User: How can an antibody grip a surface where acidic side chains lie among arginines and small nonpolar patches? That is the problem posed by this site on a DUF2087 domain-containing protein.

Target: MTKSITDFQDEHGRITGWPSDRRVAHQQAILHHLRGLFESGVAYGRAEVERLLADHTTLEDPTILIPELVEGDYLATDGQTYWRADSRPGSPSAEPRG

Starting antibody Fv: VH: EVQLQESGPSLVKPSQTLSLTCSVTGDSITFFSGNWIRKFPGNKLEYMGYINHRGITNYNPSLKSRISITRDTSKNQYYLQLNSVTTEDTATYYCARSVGRGLLGYWGQGTTLTVSS VL: DVLMTQTPLSLPVSLGDQASISCRSSQSLVDSKGKIWLEWYLQKPGQSPKLLIYKASNRFSGVPDRFSGSGSGTDFTLKISRVEAEDLGVYYCFQVRQFPWTFGAGTKLELK

The two are predicted to dock like this:
Amino acid sequence: MTKSITDFQDEHGRITGWPSDRRVAHQQAILHHLRGLFESGVAYGRAEVERLLADHTTLEDPTILIPELVEGDYLATDGQTYWRADSRPGSPSAEPRG
Amino acid sequence: EVQLQESGPSLVKPSQTLSLTCSVTGDSITFFSGNWIRKFPGNKLEYMGYINHRGITNYNPSLKSRISITRDTSKNQYYLQLNSVTTEDTATYYCARSVGRGLLGYWGQGTTLTVSS
Amino acid sequence: DVLMTQTPLSLPVSLGDQASISCRSSQSLVDSKGKIWLEWYLQKPGQSPKLLIYKASNRFSGVPDRFSGSGSGTDFTLKISRVEAEDLGVYYCFQVRQFPWTFGAGTKLELK
């Protein structure tokens, strides 16, 4: 079941806090929510990722979320460029089943 | 350009503690995990463990309580300690930066350690 | 620990040949979401290992398209469509499904 994140959102839906490590399920639900800011098949620079997160959170330092999104396999990176982990820009359009 | 470089002694005696440093330039270690890998004579690779972006570690059980991986984010460095070394710890030691789970995309040049009396 | 078995251990080729390297794992490398946690690395003589393929079939940044990975479950293959001199070295498969992460013993790609 996906945890509700409404306690971590303002009236505009921006993420207002990053839960402690004791609340892993809430952390994961927030990251799942934030992955929706990123379009499939689109490549982003780190500055673009930072801007999207800054626009959709009220955190003082939204960059703390970047390695969390990568560790959770919501985003992939080669160290410079980021993309949705389920779709790489310029890759074959669909992964064949089996 | 991201670069990693291992440094430390090339020779230690049995029962001593090996201490290695991995210096990272070109990007902050706070975005990624740091990893230690070694290659034995005969080309066998062993994954030793990691320290992730939060400072949380995970170690290969084959090394039990002998291994410690730490970092200093202000110096942009990772560290490896291996206690009570034997000649079987003779290997080339690499640090590597993960860009995901596994995904060891960036490696240092390696440093060869010999354990000998 | 997950055992990774590579075949062959030595693969002599001529430049321009197609090469095929097999890796088998003692346990499935597919997770509950269908993701495949198998990677391929090349270590050229005198160099550090380099990541070639992740999640069984995705080329890492900068890897030529003559390298392709395939497979699922416990059976995986790396193919090189036209071997070049720069491709010579030792190829390792590496599983990141279950900790400790483990390498195969390697396949040495060398000239006949």

Expert: It has to pair charges, satisfy the polar groups it buries and fit the nonpolar patches. At the start, the heavy chain reaches the target's R46, D21, the helix from I66 to E71, and T77 to G79, while the light chain meets D73, D78 and R88. Numbering runs sequentially along each chain. Every structure and binding change here is computed, with no confirmation by measurement. Each step is compared with the parent, the best design so far.

User: Is heavy-chain G100D predicted to improve on the parent?

Expert: No, it is a large step backward. G100, in CDR-H3, only grazes the target's V70, and with aspartate the antibody cannot be placed confidently. A carboxylate may be unwelcome near this acidic surface, or the loop may need glycine's flexibility.

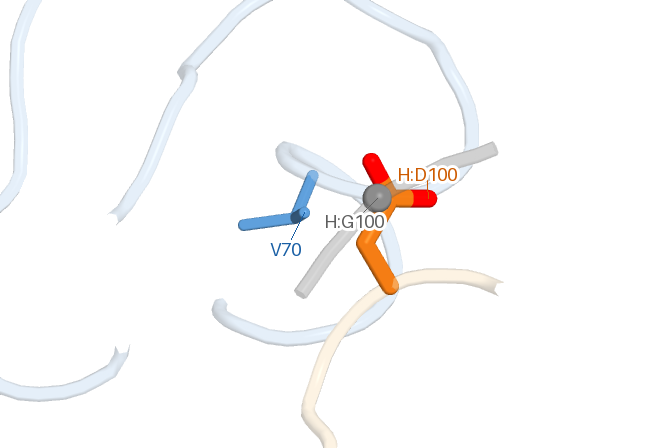
Heavy-chain G100D near the target's V70, with the old side chain gray, the new one orange and target residues blue. The close-ups each come from a single predicted structure, whose polar contacts are dashed; some don't hold up in repeat predictions, and the text doesn't count them.

User: Which way does binding move with heavy-chain F31S + light-chain K35L + light-chain R59Q?

Expert: Sharply downward in the prediction, with no reliable pose. In the parent, F31 rests against the target's R46 and I66, K35 forms a salt bridge with D73, and R59 makes a backbone hydrogen bond with R88. Losing a nonpolar contact and two positive charges could be costly, but no single substitution can be blamed.

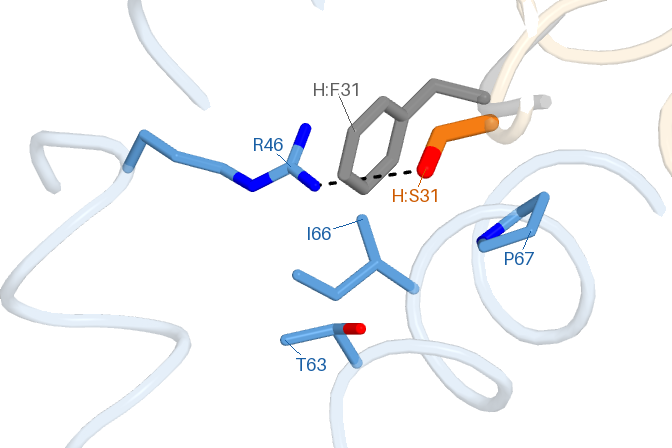
Heavy-chain F31S with the target's R46, T63, I66 and P67.

User: How does heavy-chain F31M alone stack up against the parent?

Expert: Ahead of it in predicted binding, so it becomes the parent. Methionine, in CDR-H1, keeps the ring's contact with the target's I66 but not with R46. Its flexible side chain may fit better, though the contacts hardly explain the gain: heavy-chain F32 leaves the target's G79, and heavy-chain R97 approaches the like-charged R46.

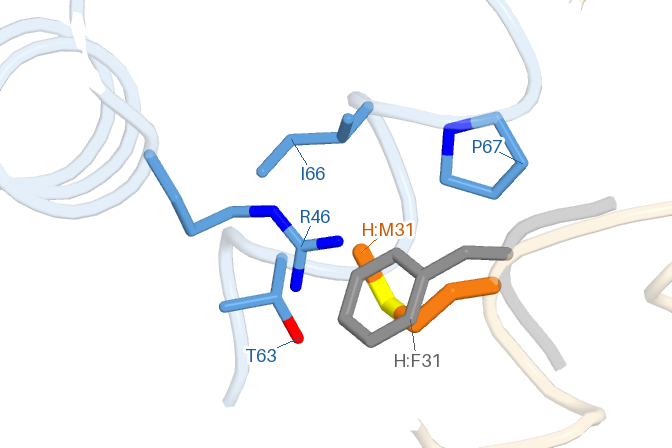
Heavy-chain F31M with the target's R46, T63, I66 and P67.

User: Briefly: heavy-chain H53Y and binding?

Expert: It is predicted to impair it. Both rings lie against the target's P67 and E68 from CDR-H2 and hydrogen bond to E68. Tyrosine also reaches E71, but heavy-chain S33 loses its hydrogen bond to that glutamate, perhaps a poor trade in this parent.

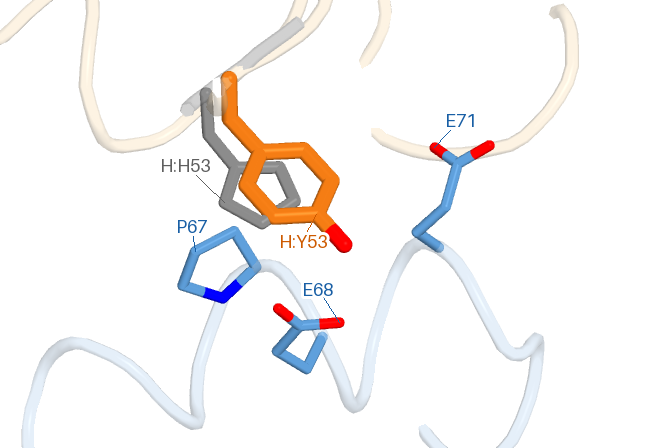
Heavy-chain H53Y with the target's P67, E68 and E71.

User: Is heavy-chain G34M expected to be an improvement?

Expert: No, a step backward. Neither residue makes a lasting contact with the target, so the contacts offer no explanation. The added bulk might disturb the base of CDR-H1.

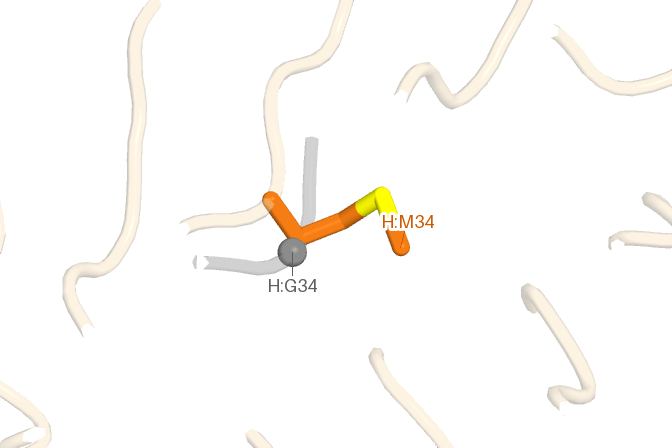
Heavy-chain G34M, with no target residue close enough to be drawn.

User: In which direction does heavy-chain S33T take binding?

Expert: Steeply downward, as modelled. Serine hydrogen bonds to the target's E71, whereas threonine finds no stable contact despite keeping a hydroxyl. Its extra methyl may prevent the right geometry. Light-chain R59 also loses its backbone hydrogen bond with the target's R88, while heavy-chain R97 moves away from R46.

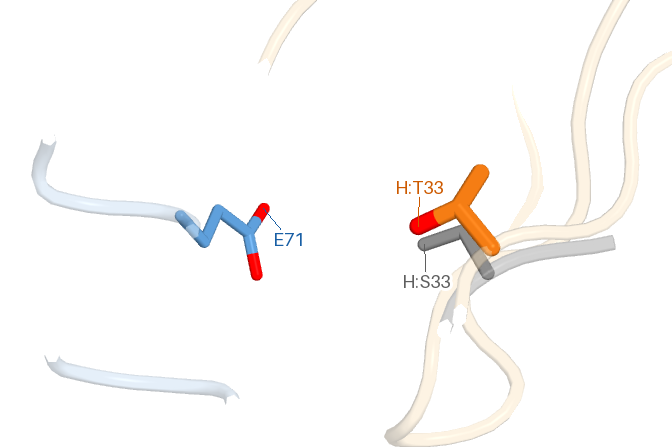
Heavy-chain S33T with the target's E71.

User: How does heavy-chain H53Y + heavy-chain R101K + light-chain V96A compare with the parent?

Expert: It is predicted to come out ahead, and all three carry forward. Tyrosine again adds contact with the target's E71, and this time no loss of the S33 hydrogen bond appears. K101 brushes E71, where arginine had no regular contact, and heavy-chain R97 withdraws from R46. Light-chain position 96 has no steady contact either way. Since H53Y alone does worse, the gain seems to need one or both companions.

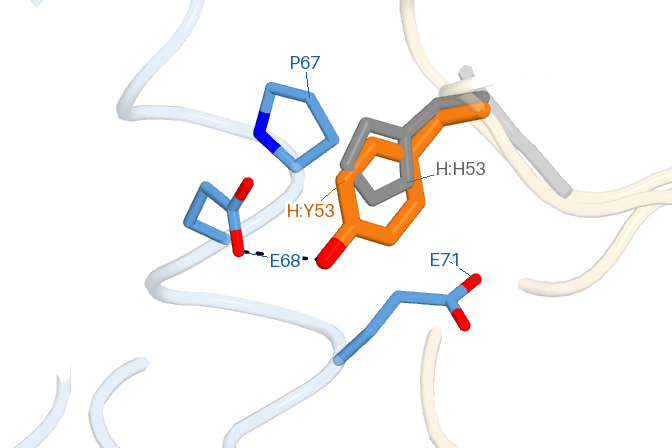
Heavy-chain H53Y with the target's P67, E68 and E71.

User: Heavy-chain M31W and binding?

Expert: A large predicted loss. In this parent, methionine nestles against the target's R46, I66 and P67. Tryptophan keeps P67 and reaches T63 but gives up the other two, and heavy-chain S33 loses its hydrogen bond to E71. The double ring is probably too bulky to sit where methionine does.

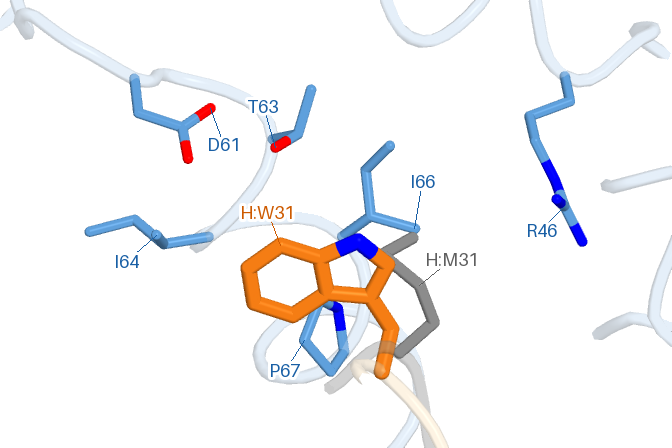
Heavy-chain M31W with the target's R46, D61, T63, I64, I66 and P67.

User: Does heavy-chain D27I improve predicted binding?

Expert: No, it sets it far back, leaving no trustworthy pose. D27, in CDR-H1, forms a salt bridge with the target's R46. Isoleucine cannot pair with that charge, which suggests the bridge helps anchor the antibody.

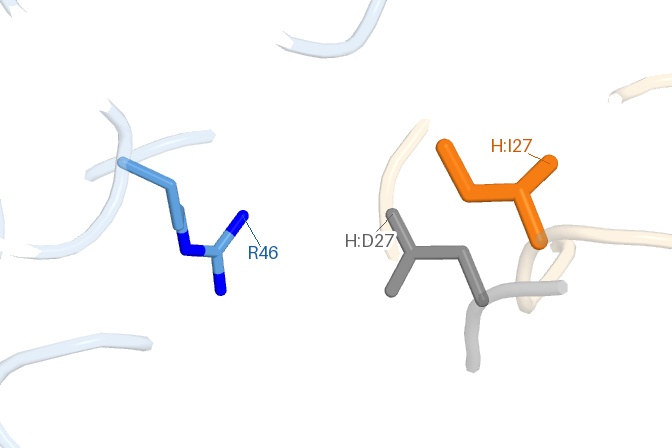
Heavy-chain D27I with the target's R46.

User: Which way does binding go with heavy-chain S33R + S98L + G100A?

Expert: Far downward in the prediction, and the complex is too uncertain to read new contacts. In the parent, S33 hydrogen bonds to the target's E71 through both side chain and backbone, S98 skims E71, and G100 skims V70 and E71. Enlarging all three may crowd the glutamate despite arginine's complementary charge, though their effects cannot be separated.

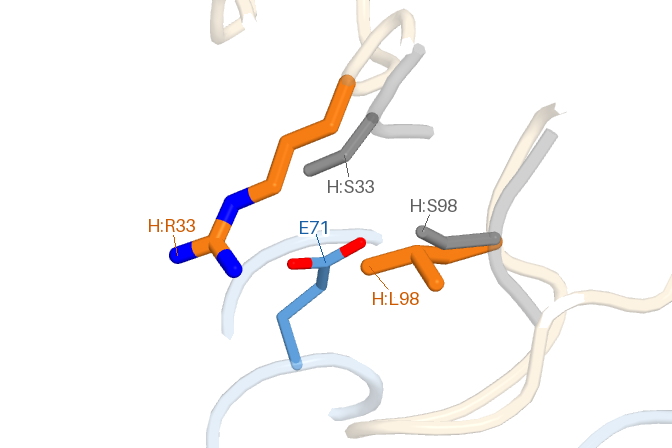
Heavy-chain S33R and S98L near the target's E71, with the variant laid onto the parent's pose.

User: How does heavy-chain S33T stack up against the present parent?

Expert: Behind it in computed binding. Both of serine's hydrogen bonds to the target's E71 disappear and the antibody shifts. A similar result in two parents suggests there is little room for a branched side chain here.

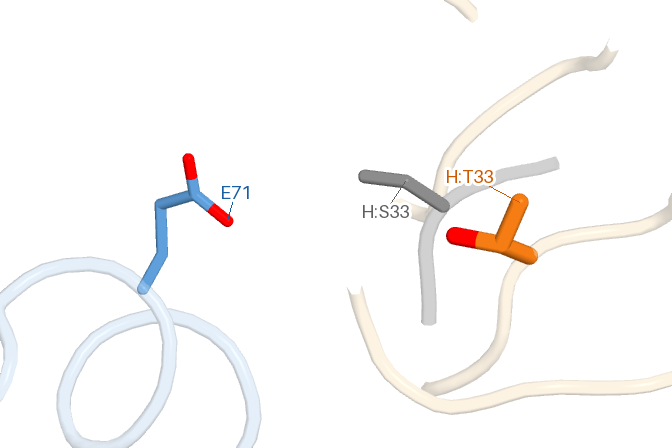
Heavy-chain S33T with the target's E71.

User: In short, what does heavy-chain Y106G do to binding?

Expert: It is expected to impair it. This CDR-H3 tyrosine leans on the target's D78 and hydrogen bonds to its backbone. Glycine does neither, and light-chain K35 also stops packing against the target's D73, so the ring may help steady the wider interface.

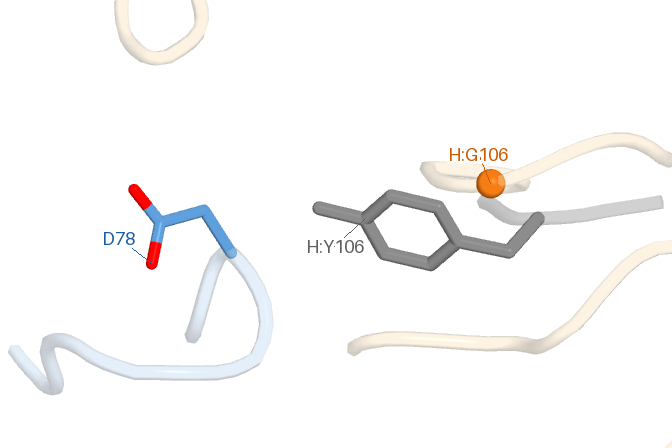
Heavy-chain Y106G with the target's D78.

User: Is light-chain N58D predicted to beat the parent?

Expert: Yes, it is an improvement and becomes the parent. Both residues, in CDR-L2, make only glancing contact with the target's R88. No salt bridge appears, so attraction at a distance between aspartate and arginine is a plausible but unproven reason.

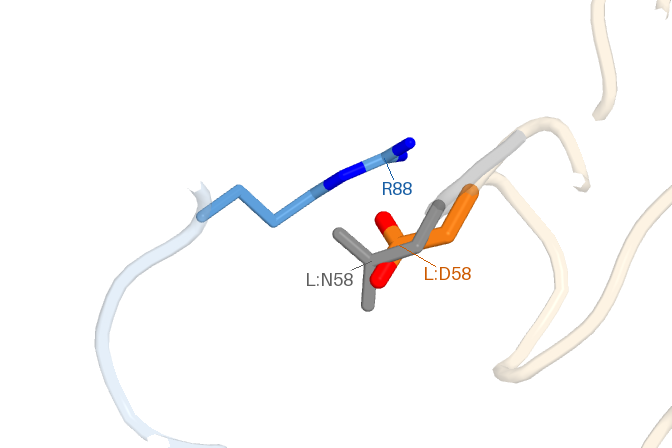
Light-chain N58D with the target's R88.

User: What direction does binding take with heavy-chain S33N?

Expert: Strongly downward, by prediction. Asparagine only brushes the target's E71 where serine hydrogen bonds to it. The pose shifts, heavy-chain Y106 stops packing against the target's D78, and light-chain R59 loses its backbone hydrogen bond with R88. Polarity alone seems insufficient, and serine's small size probably matters.

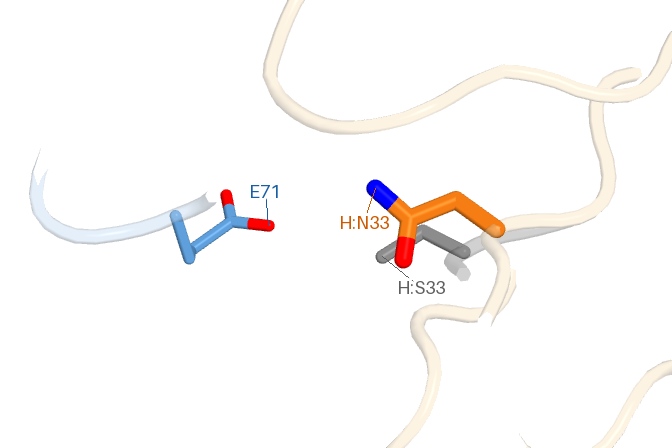
Heavy-chain S33N with the target's E71.

User: How does heavy-chain Y53H + heavy-chain K101G + light-chain D58N compare?

Expert: It is predicted to fall far behind, with no dependable pose. The substitutions remove the tyrosine covering the target's P67, E68 and E71, the positive charge near E71 and the negative charge near R88. D58N undoes a predicted gain, but each one's share of the loss is unknown.

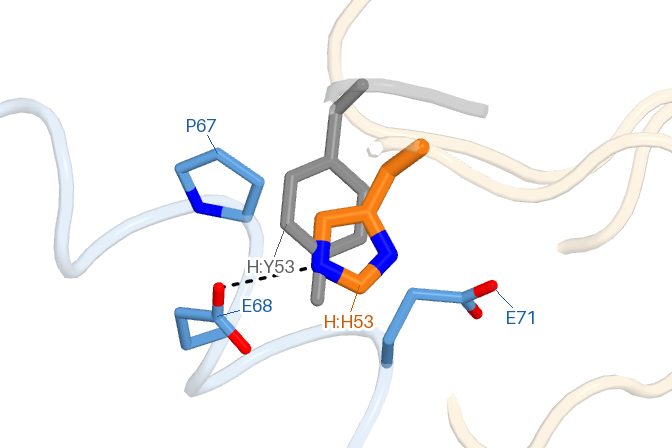
Heavy-chain Y53H with the target's P67, E68 and E71.

User: Which design is best overall?

Expert: The one carrying heavy-chain F31M + H53Y + R101K and light-chain N58D + V96A. It is predicted to bind far better than the start, with a confidently modelled interface.

Final design: VH: EVQLQESGPSLVKPSQTLSLTCSVTGDSITMFSGNWIRKFPGNKLEYMGYINYRGITNYNPSLKSRISITRDTSKNQYYLQLNSVTTEDTATYYCARSVGKGLLGYWGQGTTLTVSS VL: DVLMTQTPLSLPVSLGDQASISCRSSQSLVDSKGKIWLEWYLQKPGQSPKLLIYKASDRFSGVPDRFSGSGSGTDFTLKISRVEAEDLGVYYCFQARQFPWTFGAGTKLELK

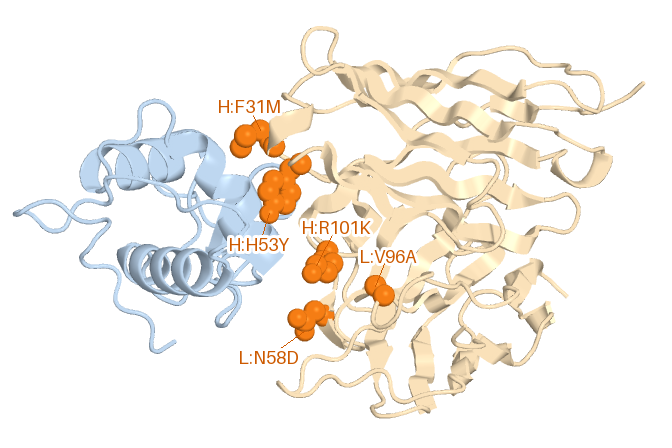
The whole final complex, with the target pale blue, the antibody pale orange and side chains that differ from the start as orange spheres.

User: What does this target want from a binder?

Expert: In the heavy chain, the predictions favor aspartate at 27 for the target's R46, flexible nonpolar methionine at 31 against I66 and P67, small serine at 33 for E71, and tyrosine at 106 on D78. Tyrosine at 53, over P67, E68 and E71, is favored only in combination with heavy-chain K101 and light-chain A96. In the light chain, they favor aspartate at 58 near the target's R88.

Other modelled contacts persist without being tested singly. Heavy-chain R54 pairs with the target's D21 and E68, and heavy-chain V99 covers T77 and D78. Light-chain K35 pairs with D73, R59 bonds to R88, and F60 and S61 meet D78.

The predictions argue against tryptophan at heavy-chain 31, threonine or asparagine at 33, methionine at 34, aspartate at 100, and stripping away the charge at 27 or the ring at 106. Overall, they favor matched charges and side chains compact enough to preserve the serine's hydrogen bond with the target's E71.